# Substitutions in a minibinder against a DUF309 protein

Our target is a DUF309 domain-containing protein from Halorubellaceae. The site is a mostly helical surface that mixes aromatic, aliphatic and charged side chains.

Here is the target: MSTEPAPDRTPTNRLELSRAEAWVVHHVVLAHLLDEDADAQPWWALEVAEKLEAGENRFTAFEAWRLRCALVEYADRDATPEADVALSVAVVDRIDSEFDGPPAALC

And here is the starting binder, 88 residues long: SIEREWERLEEILANNPIGEHAIYEILEKAAEVEGEGERAERILDIILNYRESGVSVEEIEEMIRSLKNAYVRRALMFLLWLVLEDLQ

Predicted structure:
């Protein structure tokens, strides 16, 4: 018997985002795609961006947890506007509410 | 001038609470390619004033596709989608 690592279907859960929240999230993940260090291939960020652009609101735990980390980092920056901080924190709280703890692979 | 476009952008954003920080970064990235800074500013103004612009969605999409910077294209396409969704 052979198990195939083909990514068929990974469980997803809903993450509701307001328009303002979606804009901030898209900005944050797009910044990861713009990374000057091209050695990184942030496939989670590409997938999240593509889902947002398609109007999808279901994400895997891996996508949600990576996004959560990126939003925390963004909210911690001195230059980040207060409105963006509030939106980022709201999404972080929602991820904490809608998803179980971080996948073992990320911790 | 870029300074006047910033002032107009701030006025538009006051009426649409979409985060302005990302827009400034998009324009900075567009300016890295010759001539794209001005085009991105024009496209942005059209999107944010879509009802008054008289420019069709197809025309806006073509303008965006002409930009060389892939991340600028993605951000503007997403903004267009957000604006269109708000109008429904």
């Amino acid at each position: 018997m052979s198990t195939e690592p083909a990514p068929d279907r990974t469980p997803t859960n809903r993450l509701e985002l307001s328009r303002a929240e979606a804009w901030v999230v898209h900005h944050v993940v797009l910044a990861h795609l713009l990374d000057e260090d091209a050695d990184a291939q942030p496939w989670w960020a590409l997938e999240v961006a593509e889902k947002l652009e398609a109007g999808e609101n279901r994400f895997t735990a891996f996508e949600a947890w990576r996004l959560r980390c990126a939003l925390v980092e963004y909210a911690d920056r001195d230059a980040t506007p207060e409105a963006d901080v509030a939106l980022s924190v709201a999404v972080v709280d929602r991820i904490d509410s809608e998803f179980d703890g971080p996948p073992a692979a990320l911790c | 001038s870029i300074e006047r476009e910033w002032e107009r952008l701030e006025e538009i954003l006051a009426n649409n609470p979409i985060g302005e920080h990302a827009i400034y970064e998009i324009l900075e990235k567009a300016a890295e390619v010759e001539g794209e800074g001005e085009r991105a500013e024009r496209i942005l103004d059209i999107i944010l004033n879509y009802r008054e612009s008289g420019v069709s969605v197809e025309e806006i999409e073509e303008m965006i596709r002409s930009l060389k910077n892939a991340y600028v294209r993605r951000a503007l396409m997403f903004l267009l989608w957000l604006v269109l969704e708000d109008l429904q």

Nothing here is measured: the structures are predictions, and every outcome is inferred from them.

At the outset, the binder uses its second and fifth helices and one loop to reach target residues including R19, W23, H27, L30 and E53. Each mutant is built on the best design so far and compared with it. Substitutions are always in the binder.

## Y to F at position 71, F to Q at position 78

Changing these two aromatic residues is predicted to be harmful. Originally, Y71 rests on the target's L30 and L34, while F78 lies against A22, W23, H26, L52 and E53. The mutant cannot be placed reliably. Losing the ring at 78 is a plausible cause, but we cannot separate the substitutions.

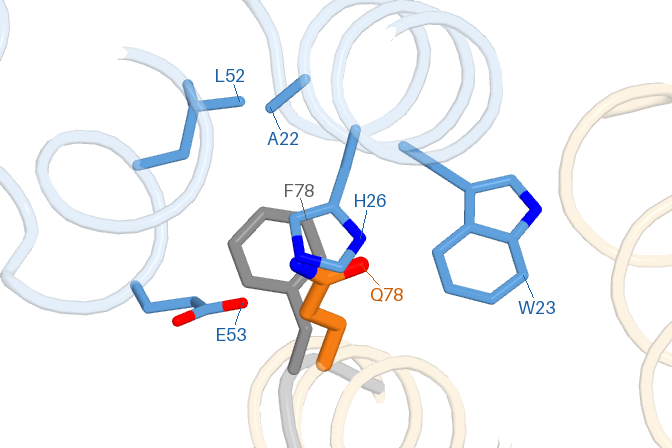
F to Q at position 78, overlaid on the earlier pose near W23 and H26, with the old side chain gray, the new orange and target residues blue. The close-ups each come from a single predicted structure, whose polar contacts are dashed; some don't hold up in repeat predictions, and the text doesn't count them.

## L to W at position 82

With tryptophan here, predicted affinity falls. L82 touches the target's W23, whereas the mutant has no dependable bound arrangement. Perhaps the double ring is too bulky for that space.

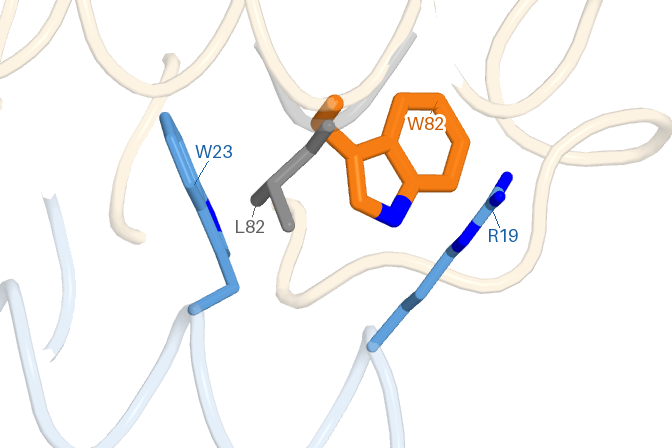
L to W at position 82, beside target R19 and W23.

## F to M at position 78

The methionine mutant ranks lower, and its placement is uncertain. Methionine is still hydrophobic, so the target patch around W23, H26 and L52 seems to prefer a broad, rigid ring to a flexible chain.

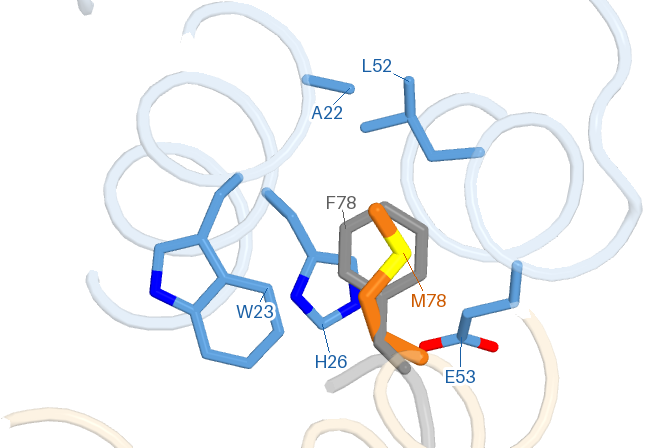
F to M at position 78, among target A22, W23, H26, L52 and E53.

## Y to F at position 71, R to M at position 74

This pair is expected to hurt. It removes the hydroxyl of Y71 and the charge that lets R74 form a salt bridge with the target's E53. Either loss could matter, and we have no trustworthy complex to inspect.

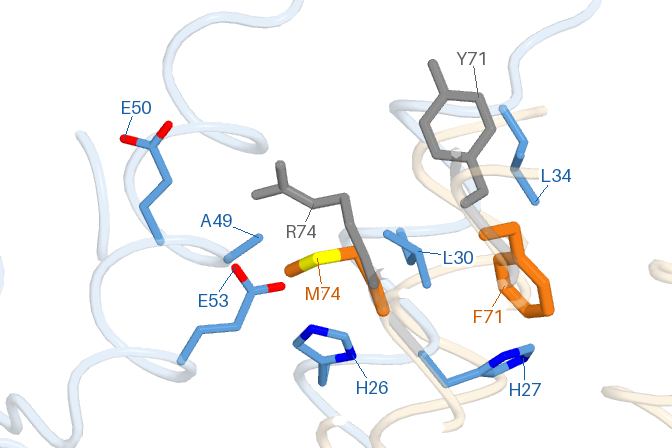
R to M at position 74 and Y to F at position 71, overlaid on the earlier pose near target L30, L34 and E53.

## A to R at position 75, W to K at position 81

The predicted effect of these two basic residues is strongly positive. A75 hardly reaches the target. R75 lies along its W23, H27 and L30, and hydrogen bonds to H26 and the backbone of W23. Meanwhile, position 81 shifts from the target's G55 to E53.

Arginine appears to fill an underused space, although lysine near an acid may also contribute. We carry both forward in the best design so far.

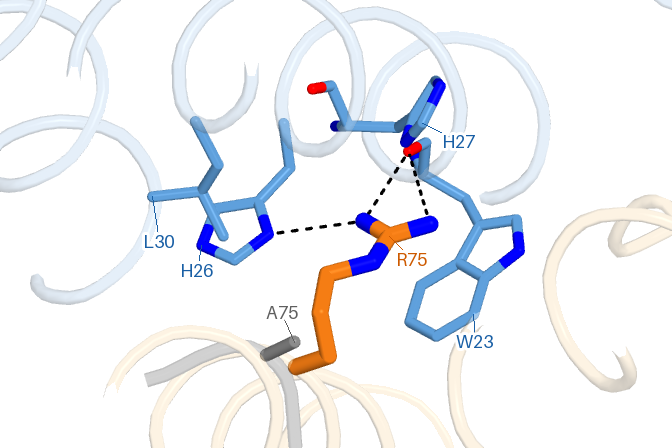
A to R at position 75, with target W23, H26, H27 and L30.

## I to M at position 26

Methionine here is predicted to be harmful. I26 sits against the target's W23, which M26 only grazes. The binder's G19 gains a backbone hydrogen bond to W23, but that apparently does not replace the fit of the branched side chain.

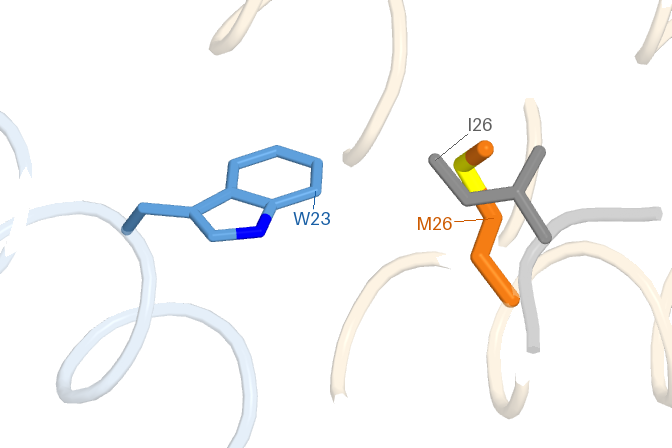
I to M at position 26, next to target W23.

## R to T at position 74

Predicted affinity falls with threonine. Contact with the target's L30 survives, but the salt bridge to E53 goes. Since this substitution comes alone, it suggests that the charge pair matters.

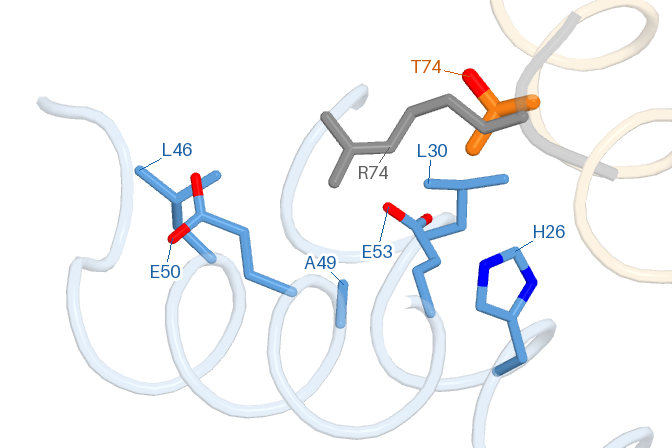
R to T at position 74, with target residues including L30 and E53.

## R to I at position 75, L to F at position 79

This more hydrophobic mutant ranks far lower. I75 still meets the target's W23 and L30, but loses H27 and both of arginine's hydrogen bonds. Position 79 touches W23 before and after. Suspicion therefore falls on 75, though this pair alone cannot settle it.

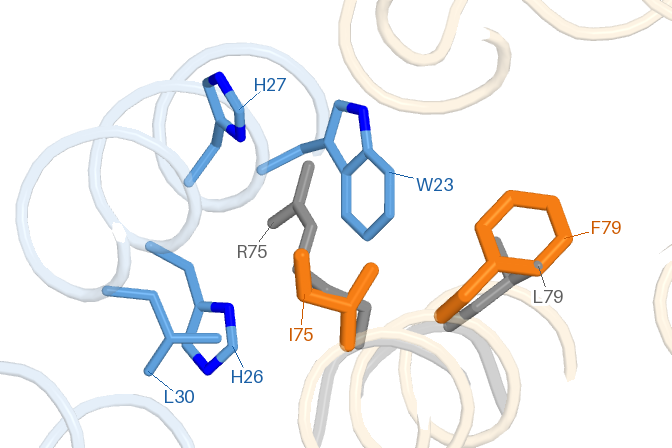
R to I at position 75 and L to F at position 79, near target W23, H26, H27 and L30.

## Y to N at position 71, L to M at position 79

Together these have a negative predicted effect. In the best design so far, Y71 hydrogen bonds to the target's H27 and covers L30 and L34. The shorter N71 merely brushes L30, L33 and D35, while M79 keeps the W23 contact. Lost reach at 71 is the likelier explanation.

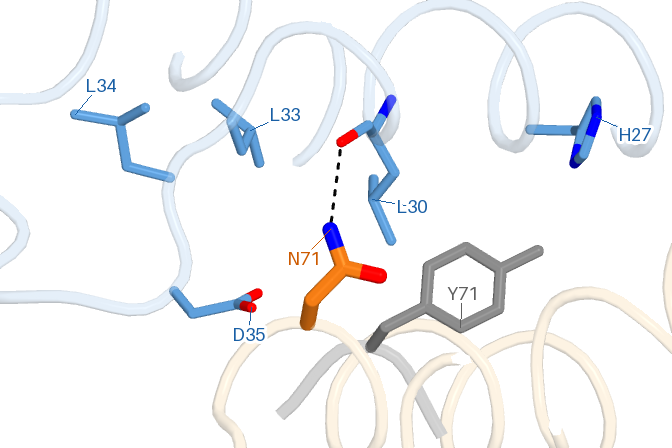
Y to N at position 71, with target H27, L30 and L34.

## R to D at position 75

Aspartate is expected to hurt badly, and no reliable complex emerges. A short acid probably can neither span the space that arginine occupies nor replace it as a hydrogen bond donor to the backbone of the target's W23.

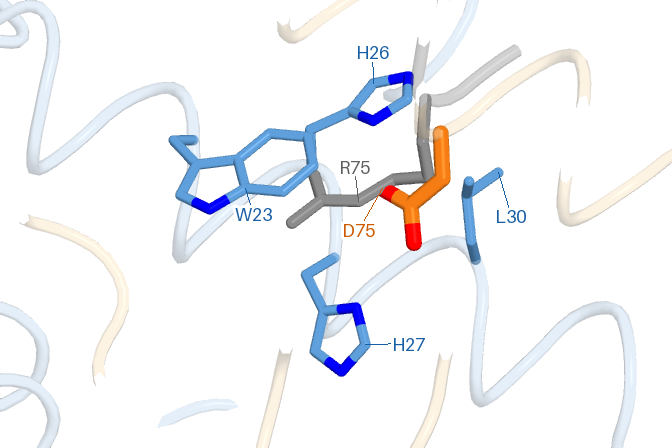
R to D at position 75, facing target W23, H26, H27 and L30.

## N to H at position 16, L to F at position 79

This pair is predicted to be harmless, ranking about the same, and we do not keep it. Position 16 loses a faint contact with the target's R19, the binder's E85 gains a salt bridge there, and F79 stays on W23. Phenylalanine seems tolerated, which strengthens our earlier suspicion of isoleucine at 75.

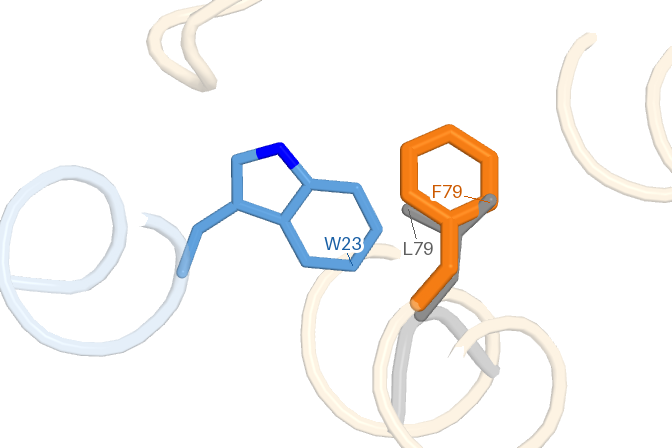
L to F at position 79, beside target W23.

## L to A at position 79

Shrinking this leucine gives a mutant that ranks lower. A79 still touches the target's W23, and the binder's P17 picks up R19, so the contacts alone do not explain it. Alanine may simply bury less of the ring.

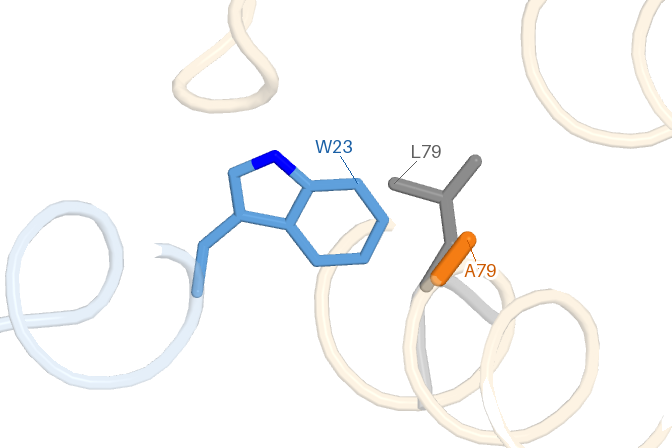
L to A at position 79, beside target W23.

## A to E at position 14

With glutamate in this loop, predicted affinity rises sharply. A14 has no lasting contact, whereas E14 lies against the target's R19. The binder's L13 also gains R19 and W23, and its N16 gains A20, while L82 and D86 loosen from W23 and R19, respectively.

An acid beside arginine plausibly draws this whole stretch onto the target. This mutant becomes the best design so far.

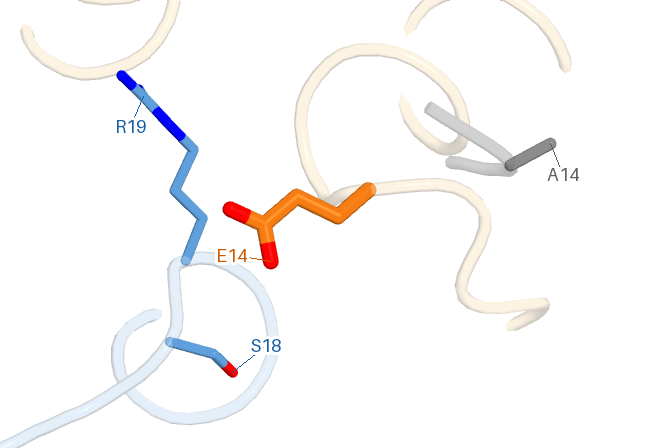
A to E at position 14, near target S18 and R19, with the old binder overlaid on the new pose.

## E to H at position 25, L to A at position 82

Predicted affinity is essentially unchanged, and neither substitution is kept. H25 replaces a hydrogen bond to the target's H27 with packing. L82 by now only skims R19 and W23, so there may be little to lose with alanine, which still skims R19.

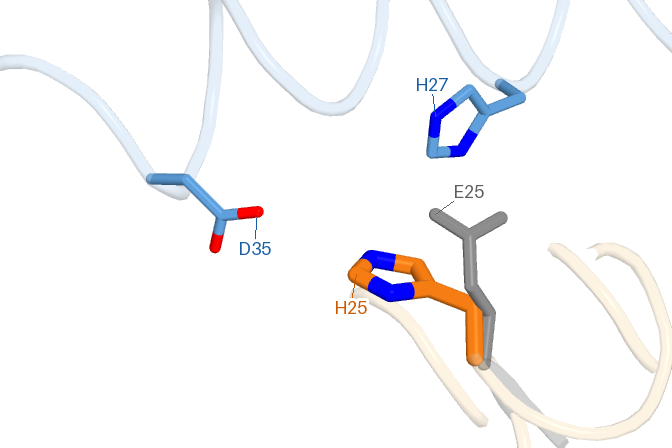
E to H at position 25, with target H27 and D35.

## F to T at position 78, E to W at position 85

The predicted effect is strongly negative. T78 keeps the target's W23 and hydrogen bonds to H26, but gives up A22, L52 and E53. W85 settles on S18 and R19, where glutamate made little contact. Other contacts appear, yet the binder's L13 leaves W23 and its Y71 loses the hydrogen bond to H27. This fits a need for the ring at 78, although W85 may share the blame.

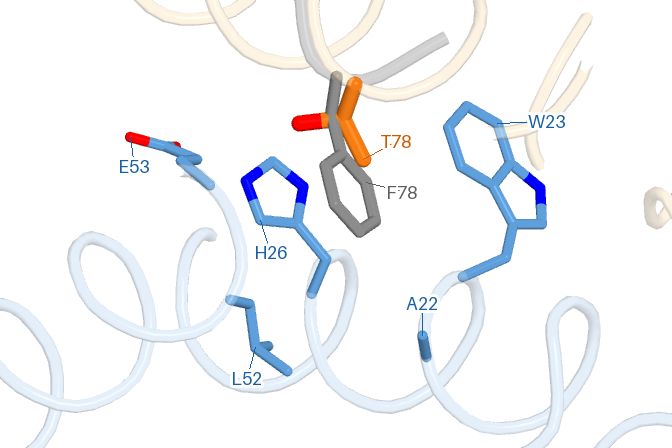
F to T at position 78, among target A22, W23, H26, L52 and E53.

## I to V at position 18, A to K at position 22

These two are expected to hurt. I18 and A22 both press on the target's W23; V18 scarcely reaches it, and K22 meets H27 instead. The binder's L13 and N16 lose contacts too. Shortening one side chain while lengthening another may unseat the loop.

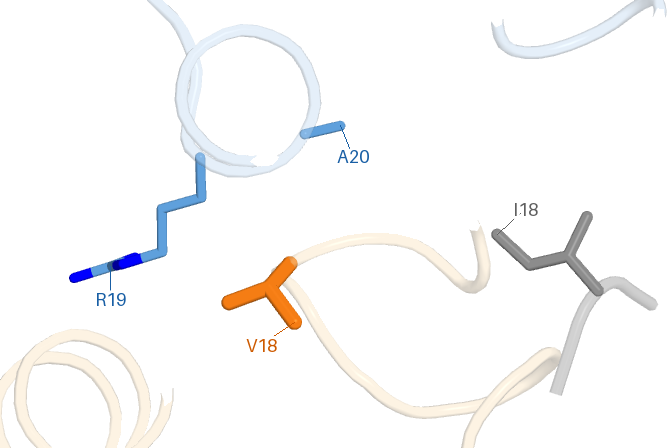
I to V at position 18, near target R19 and A20, with the old binder overlaid on the new pose.

## R to K at position 75, K to H at position 81

This mutant ranks lower. K75 preserves both hydrogen bonds but loses the target's L30, and H81 retains little contact with E53. The binder's E25 also loses its hydrogen bond to H27, despite new packing by I18 and A70. Arginine's broader tip, lysine's charge at 81, or both could matter.

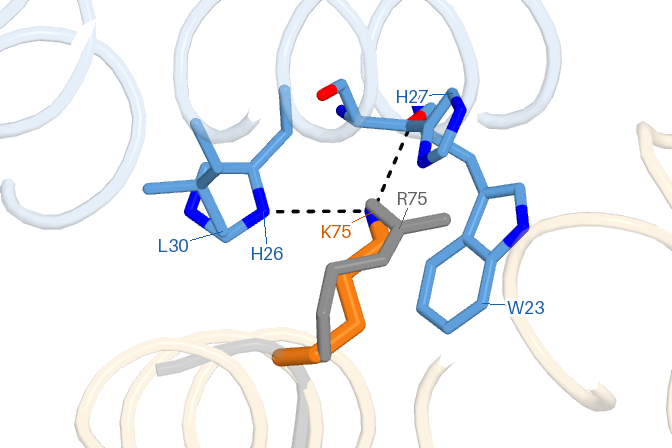
R to K at position 75, with target W23, H26, H27 and L30.

## L to G at position 13

Glycine is predicted to be harmful. It gives up leucine's contacts with the target's R19, A20 and W23, and the binder's N16 leaves A20, although D86 regains R19. Besides removing hydrophobic surface, glycine may loosen the first helix.

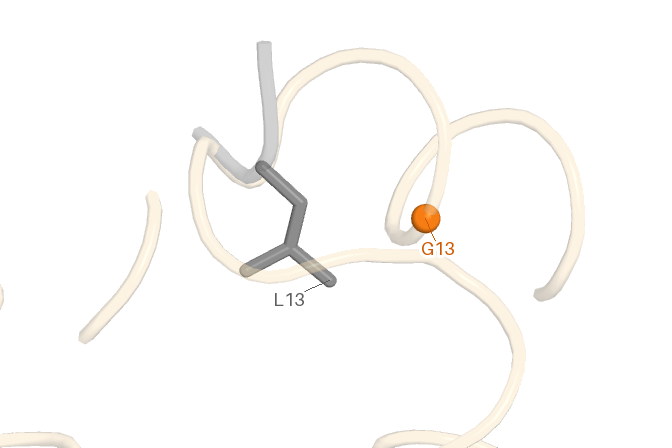
L to G at position 13, with the old binder overlaid on the new pose and no target residue near enough to draw.

## A to E at position 70, D to A at position 86

This pair is predicted to be helpful, and we keep both. E70 reaches the target's L34, where alanine had no stable contact. A86 sits against R19, which aspartate only grazed, and the binder's L82 returns to W23. Helix 5 may be better seated, but we cannot credit either substitution alone.

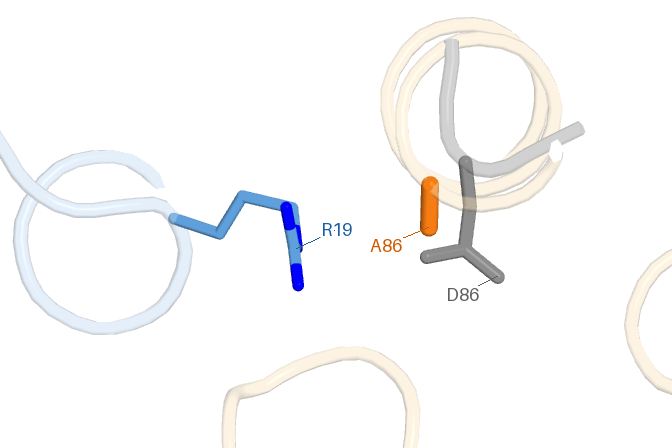
D to A at position 86, beside target R19.

## The substitutions taken together

That mutant is the best design overall. It carries E14, E70, R75, K81 and A86, ranks far higher than the start, and has a confidently predicted interface.

Here is its sequence: SIEREWERLEEILENNPIGEHAIYEILEKAAEVEGEGERAERILDIILNYRESGVSVEEIEEMIRSLKNEYVRRRLMFLLKLVLEALQ

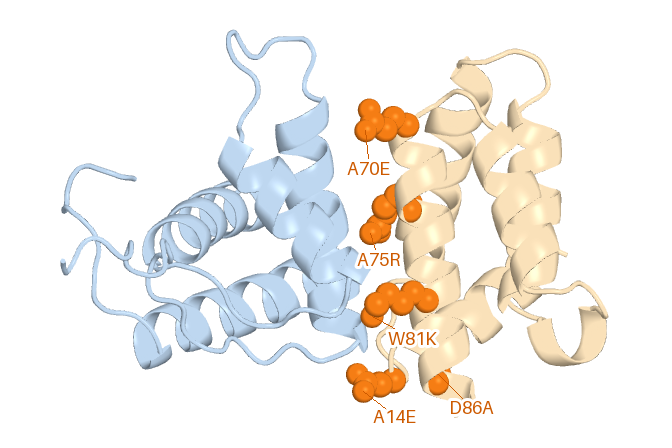
The whole final complex, with the target pale blue, the binder pale orange and side chains that differ from the start as orange spheres.

So what does this target want? The predictions favor hydrophobic side chains around its W23, supplied by the binder's L13, I18, A22, I26, F78 and L79. Phenylalanine is preferred at 78, while 79 seems to accept leucine or phenylalanine. Nearby, they favor arginine at 75 and tyrosine at 71, each combining packing with hydrogen bonds.

They also favor complementary charges: the binder's E14 forms a salt bridge with the target's R19 in the final complex, and its R74 and K81 meet E53. Positions 25 and 82 look more forgiving once E14 is present.

The predictions argue against trimming 13 or 79, putting methionine at 26 or tryptophan at 82, and removing the charge at 74. The largest predicted losses come in mutants that put isoleucine or aspartate at 75, or threonine at 78.